# Side-chain swaps in a minibinder against a YchJ-like domain

The target was the YchJ-like middle NTF2-like domain-containing protein from Gammaproteobacteria.

Target sequence: MSQTCPCGTGLDYNDCCGRFLDQGAYPQRADLLMRSRFTAYVRRNRTYLIKTWHPDTCPALTENDLNGTEWLTLEVITHHSGLKKATVEFKAWYQTPQGAQCHHERSLFKKVKNRWVYLNPIAE

Starting minibinder sequence: NRNRRLTPAEVQRVIAELLRLIEALRRGEISRREGERRLAEILGGLSPEAFLRRFESGAERLLAEERIRNALRLIERARQ

A model of the two together, with the target as the first chain:
């Protein structure tokens, strides 16, 4: 059965983020990278998260932290791309015992060896 | 109590404070020593590992860890 991609495009997973997580393609835009990284959190894909993280800023990404989070939905608000740097602003909802909570972030992405990777959050 | 779990309000405050520290470091507005001091204040004098134990497993702990690690790397790169 087909399943809708968690990243919020409305496309089938295999035609959307599944291209990047399962089929060997790499996102050519930072907003696509951001969507694929959200899907990787939903699917607990540690290897993909590490691959797409700038090595200077990549955390340990323990199994407990990945397994302890129920991500719900992603809303990409805006993005801006230069040749080597890009920003993506988004809201990601996750479940807590107190109900759904929203993580709102502007994220900085950089090209390293011709691939977009996540670097760090930035303030408004 | 240094061993109690953080309240939801405290969690949001810590996450916001870490972002402000990351920005100040990224912009070059503070020295390495000032960055270290402010991070130590945010963590209440605890190590990152001990401080993170005050979070539930899950999204908020992961976000805090990401921001602590970013702050530490930026501190290493900051001017003395």
């Amino acid at each position: 059965m087909s399943q809708t991609c968690p990243c919020g495009t409305g496309l089938d997973y295999n035609d959307c983020c599944g291209r990047f997580l399962d089929q060997g393609a790499y996102p050519q835009r930072a907003d696509l990278l951001m969507r694929s990284r959200f899907t990787a959190y939903v699917r607990r894909n540690r290897t993909y998260l590490i691959k797409t993280w700038h090595p200077d800023t990549c955390p340990a990404l323990t199994e407990n932290d990945l397994n302890g989070t129920e991500w719900l939905t992603l809303e990409v608000i805006t993005h801006h791309s230069g040749l080597k740097k890009a920003t993506v602003e988004f809201k990601a909802w996750y479940q807590t015992p107190q109900g759904a909570q929203c993580h709102h972030e502007r994220s900085l992405f950089k090209k390293v060896k011709n691939r977009w990777v996540y670097l760090n959050p930035i303030a408004e | 109590n240094r061993n109690r779990r953080l309240t939801p309000a405290e969690v949001q405050r810590v996450i916001a404070e870490l972002l402000r520290l990351i920005e100040a470091l990224r912009r070059g507005e503070i020295s390495r020593r000032e960055g270290e001091r402010r991070l130590a204040e945010i963590l209440g004098g605890l190590s990152p590992e001990a401080f993170l134990r005050r979070f539930e497993s899950g999204a908020e702990r992961l976000l805090a860890e990401e921001r602590i690690r970013n702050a530490l790397r930026l501190i290493e790169r900051a001017r003395q």

All structures and binding effects were computed rather than measured, and may be mistaken.

## 1. R69E

Binder Arg69, on helix 4, hydrogen-bonded to the backbone of target Cys58 and lay against Cys58 and Pro59. With R69E, the binder was predicted to hold the target far more loosely. No reliable pose emerged, perhaps because another acid near binder Glu65 and target Asp65 concentrated too much negative charge. The start remained the running best.

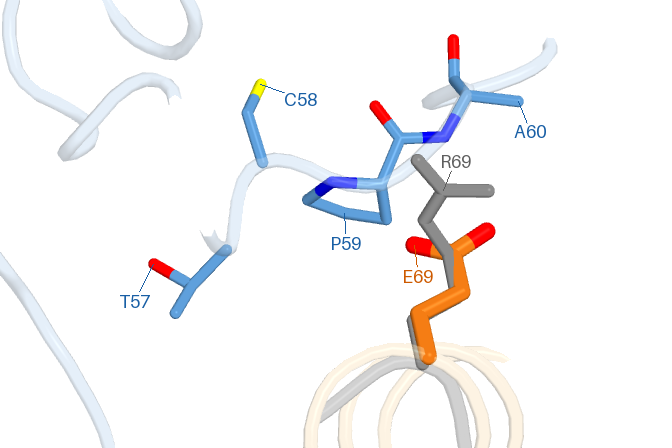
R69E overlaid on the earlier pose, with the old side chain gray, the new one orange and target Thr57, Cys58, Pro59 and Ala60 blue. Throughout, dashed lines are the polar contacts of just the one model drawn; the text counts only contacts that most of the models share.

## 2. E65R

Binder Glu65, on helix 4, touched target Pro59 and sat near the like-charged Asp65. The takeaway for E65R was that predicted binding improved greatly. Arg65 formed a salt bridge with target Asp65, probably turning repulsion into attraction. Binder Gly58 also gained a backbone hydrogen bond to target Gly68, while binder Ala59 lost one to target Thr69. This variant became the running best.

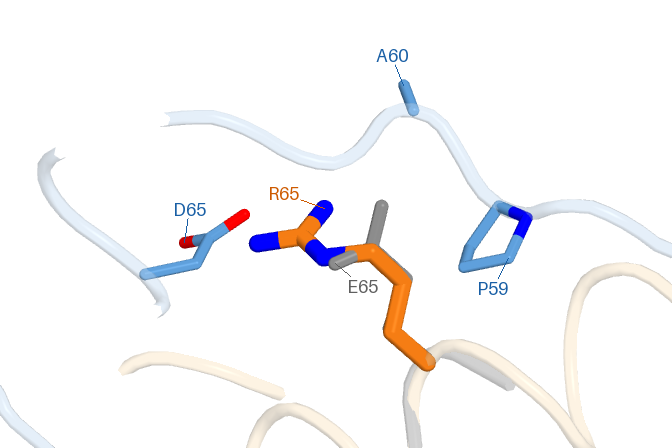
E65R beside target Pro59, Ala60 and Asp65.

## 3. R67S/R69I

On helix 4, binder Arg67 formed a salt bridge with target Glu105, hydrogen-bonded to His103 and touched Pro121, while binder Arg69 engaged target Cys58 and Pro59. The R67S/R69I variant was expected to show far weaker binding than the running best. It could not be placed confidently and was dropped. Lost polar contacts were a likely cause, though neither swap was isolated.

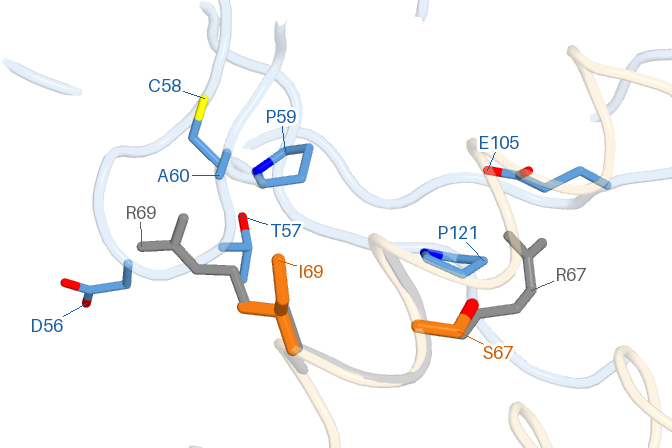
R67S/R69I overlaid on the earlier pose, near target Cys58, Pro59, Glu105 and Pro121.

## 4. P8N/S57D

Binder Pro8, on helix 1, touched target Gln98 and Gln101, and the binder's loop residue Ser57 met target Thr96. With P8N/S57D, modelled binding was much looser, and the pair was discarded. No dependable pose was available to show which swap was responsible.

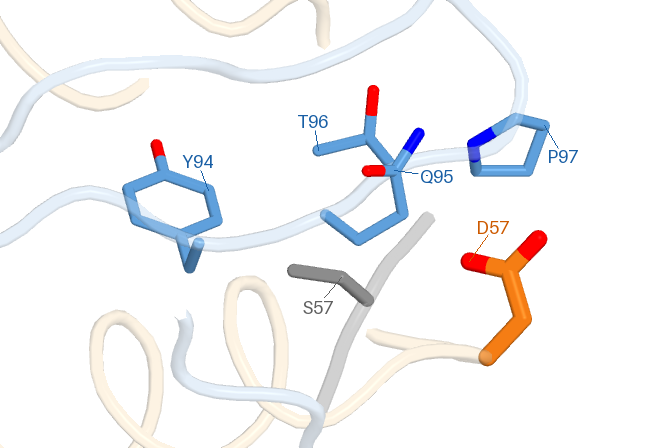
S57D overlaid on the earlier pose, near target Tyr94, Gln95, Thr96 and Pro97.

## 5. E23R

Binder Glu23, on helix 1, rested against target Ala123 and hydrogen-bonded to its backbone. For E23R, the result was that computed binding deteriorated. Arg23 kept the contact but lost the bond, possibly because arginine cannot replace a carboxylate as an acceptor. Glu23 was retained.

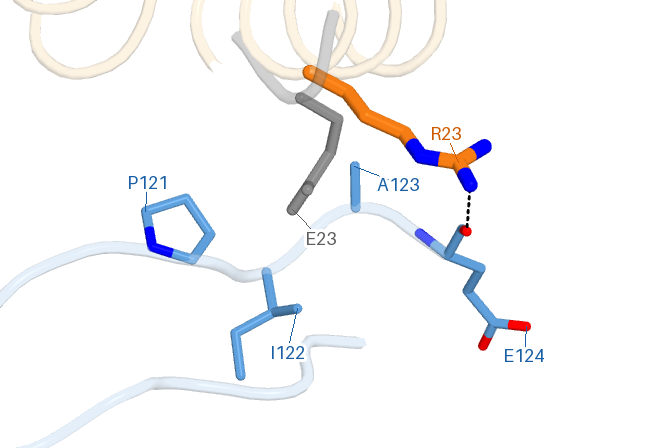
E23R beside target Pro121, Ile122, Ala123 and Glu124.

## 6. L62S

Binder Leu62, on helix 4, packed against target Tyr41 and Asp65. The L62S variant was predicted to show much weaker binding than the running best. Ser62 only grazed target Asp65, suggesting that a small polar side chain left this space unfilled. Leucine stayed.

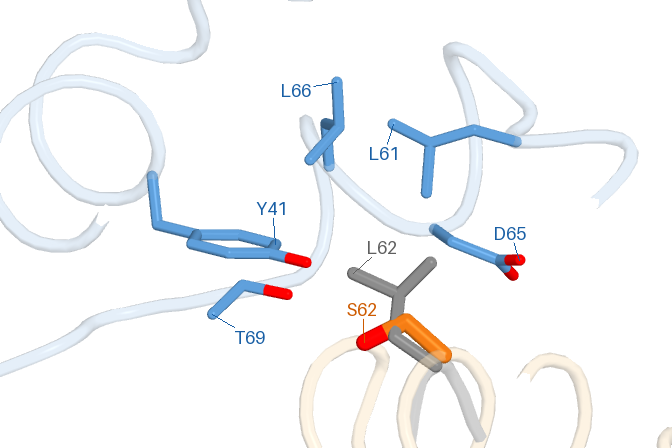
L62S among target Tyr41, Leu61, Asp65, Leu66 and Thr69.

## 7. R65F

Binder Arg65 supplied the salt bridge to target Asp65. Carrying R65F, the binder was modelled as gripping the target far more loosely, and the swap was rejected. No convincing pose was found, plausibly because an uncharged ring cannot pair with aspartate.

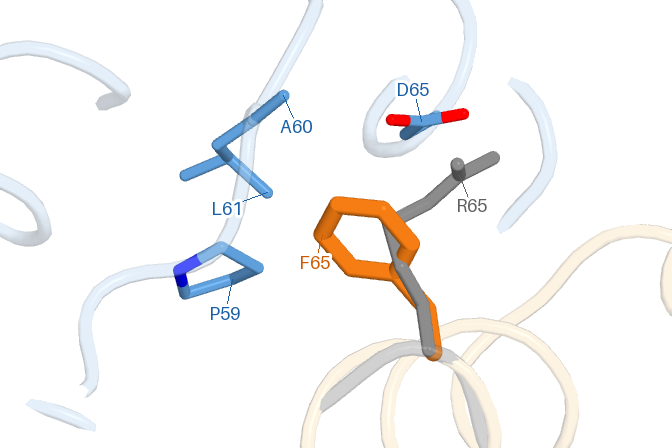
R65F overlaid on the earlier pose, near target Pro59, Ala60, Leu61 and Asp65.

## 8. V11A/R77K

Binder Val11, on helix 1, brushed target Tyr94, whereas binder Arg77, on helix 4, had no lasting partner. The upshot of V11A/R77K was that predicted binding held about steady. Neither new residue made a persistent target contact, so both positions appeared peripheral. The running best was unchanged.

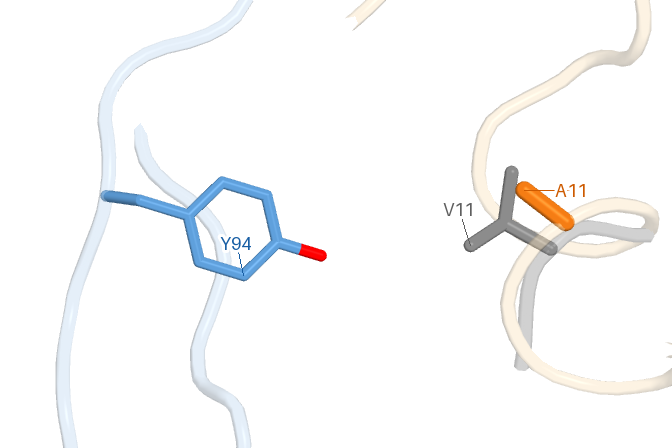
V11A shown with target Tyr94.

## 9. R26V/E66Y

Binder Arg26, on helix 1, lightly touched target Asn120 and Pro121. Binder Glu66, on helix 4, lay against target Trp53 and hydrogen-bonded to Tyr118. The R26V/E66Y variant was expected to bind far more weakly than the running best and was set aside. Val26 had no stable contact, Tyr66 met target Trp53, Pro59 and Tyr118, and binder Gly58 lost its bond to target Gly68. The ring may have been too bulky, but its effect could not be separated from the loss of Arg26.

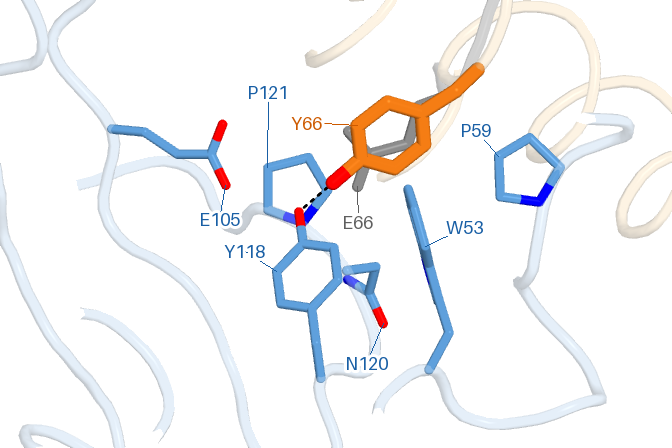
E66Y among target Trp53, Pro59, Tyr118 and neighbouring residues.

## 10. E66I

Binder Glu66, the partner of target Trp53 and Tyr118, was next swapped alone. With E66I, the binder was predicted to hold the target more tightly. Ile66 kept the Trp53 contact without the Tyr118 bond, and a compact hydrophobic group probably suited the indole ring better than a charge. Binder Glu56 gained a hydrogen bond to target Gln98, although binder Gly58 again lost its backbone bond. E66I joined E65R in the running best.

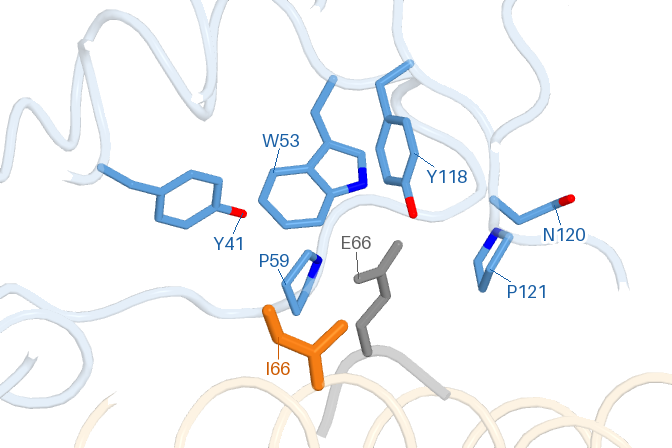
E66I among target Tyr41, Trp53, Pro59 and Tyr118.

## 11. E60K

Binder Glu60, early in helix 4, leaned on target Tyr94 and hydrogen-bonded to it. The takeaway for E60K was a sharp deterioration in predicted binding. Lys60 scarcely reached Tyr94, the pose shifted, and binder Glu56 and Ser57 lost their contacts with the target loop from Thr96 to Gln98. Glu60, which was kept, may have helped hold this end of the helix in place.

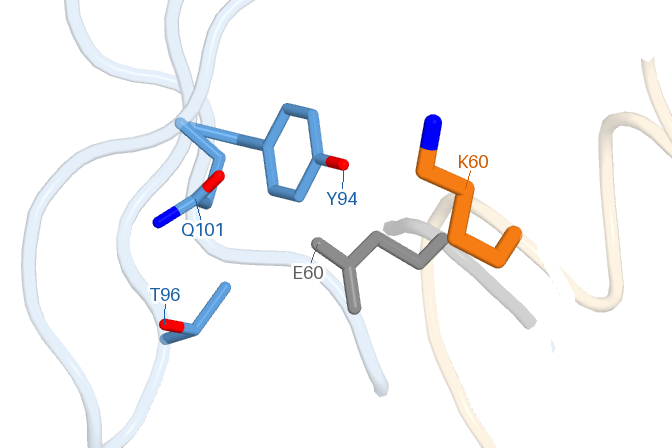
E60K beside target Tyr94, Thr96 and Gln101.

## 12. Q12I

Binder Gln12, on helix 1, made glancing contact with target Tyr94 and Cys102. The Q12I variant was computed to show weaker binding than the running best and was not retained. Ile12 had no steady partner, and the small packing changes elsewhere did not clearly explain the decline.

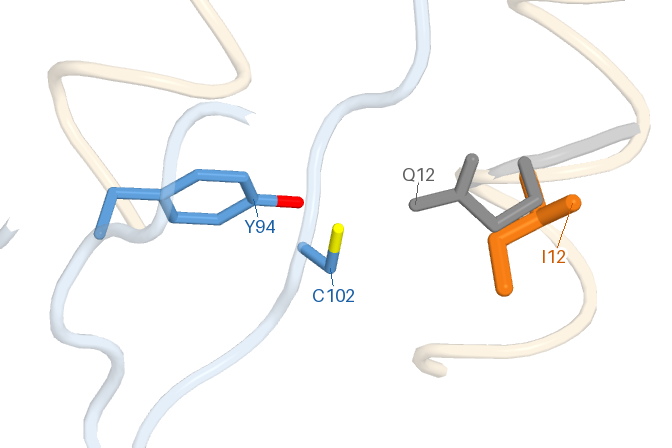
Q12I shown with target Tyr94 and Cys102.

## 13. S57L/L62M

Binder Ser57 touched target Tyr94 and Thr96, while binder Leu62 nestled against target Tyr41, Asp65 and Thr69. With S57L/L62M, predicted binding was far looser, and neither swap was kept. Leu57 merely skimmed target Gly68, Met62 retained only target Tyr41, and binder Leu19 and Glu23 lost contacts with target Ala123. Either change in shape could have disturbed the fit.

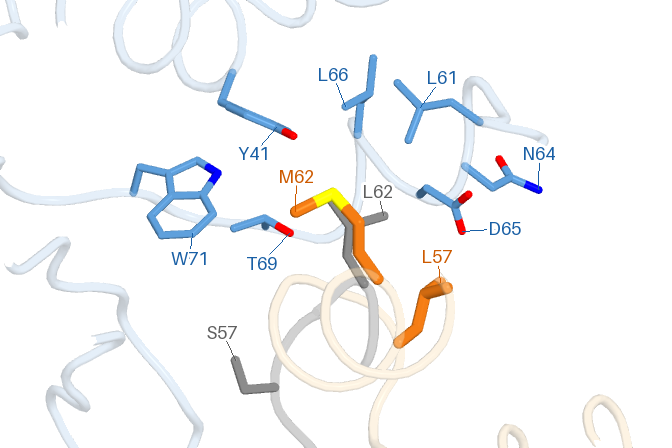
S57L/L62M with target Tyr41, Leu61, Asp65, Thr69 and Trp71.

## 14. E60N/N70E

Binder Glu60 hydrogen-bonded to target Tyr94, and binder Asn70, farther along helix 4, just reached target Thr57. The result for E60N/N70E was that modelled binding deteriorated greatly, leaving the running best in place. Both new residues preserved those contacts, which therefore offered no explanation. Losing a charge at binder position 60 or adding one at 70 might have mattered.

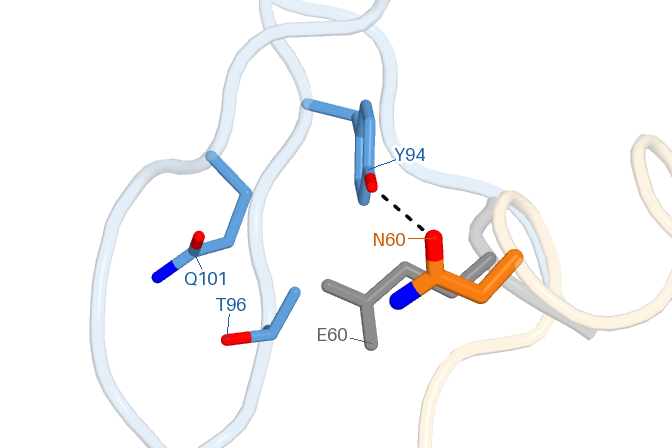
E60N beside target Tyr94, Thr96 and Gln101.

## 15. E23K

Binder Glu23 still hydrogen-bonded to the backbone of target Ala123. The E23K variant was expected to show weaker binding than the running best and was passed over. Like arginine, lysine touched Ala123 without bonding to it, supporting the inference that this position needed an acceptor.

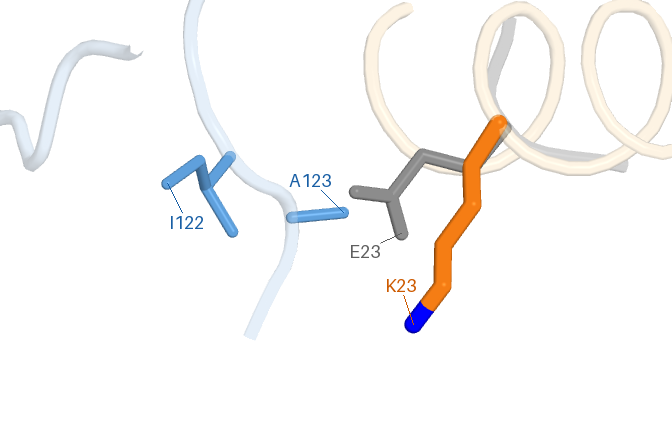
E23K beside target Ile122 and Ala123.

## 16. R65K/R69E

In the running best, binder Arg65 and Arg69 both formed salt bridges with target Asp65, and Arg69 also hydrogen-bonded to the backbone of target Ala60. With R65K/R69E, the binder was predicted to hold the target more tightly, and both swaps were carried forward. Lys65 kept the salt bridge, both new residues bonded to the Ala60 backbone, and Glu69 lay against target Pro59. Binder Gly58 also regained its bond to target Gly68.

R69E had fared very poorly in the starting design, where binder position 65 was acidic. A neighbouring lysine may have made the glutamate acceptable here, although neither swap could be credited alone.

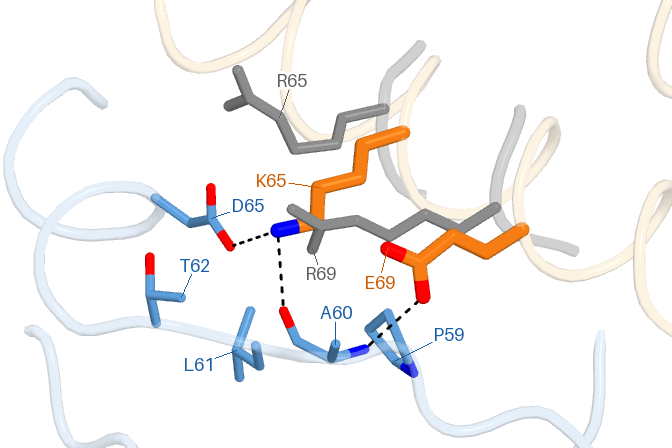
R65K/R69E beside target Pro59, Ala60, Leu61, Thr62 and Asp65.

## The overall best design and what the predictions favored

The best design carried E65K/E66I/R69E relative to the start and was predicted to bind far more strongly, with a confidently modelled interface.

Final sequence: NRNRRLTPAEVQRVIAELLRLIEALRRGEISRREGERRLAEILGGLSPEAFLRRFESGAERLLAKIRIENALRLIERARQ

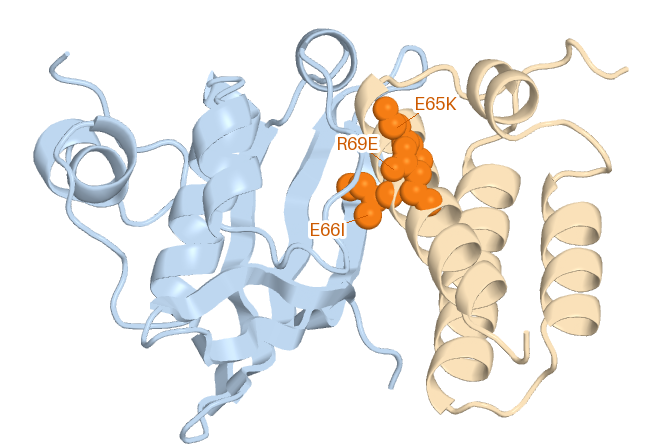
The final complex, with the target pale blue, the binder pale orange and side chains differing from the start as orange spheres.

Binder helix 4 carried most of the interface. The predictions favored a positive side chain at position 65, facing target Asp65, and aliphatic residues nearby: Leu62 against target Tyr41 and Leu61, and Ile66 against target Trp53 and Pro59. Position 69 appeared to need a side chain able to hydrogen-bond to the target backbone, with glutamate favored only in the design containing Lys65.

The predictions also favored keeping binder Glu60 for target Tyr94 and, on helix 1, Glu23 for the backbone of target Ala123. Binder Arg67 remained paired with target Glu105, though it was never swapped alone. Binder Leu19, Ala59 and Leu63 supplied nonpolar packing but were never varied.

The binder choices to avoid, by these predictions, were an acid or aromatic ring at 65, acids at both 65 and 69, a small polar residue at 62, a positive charge at 23 or 60, and isoleucine at 12.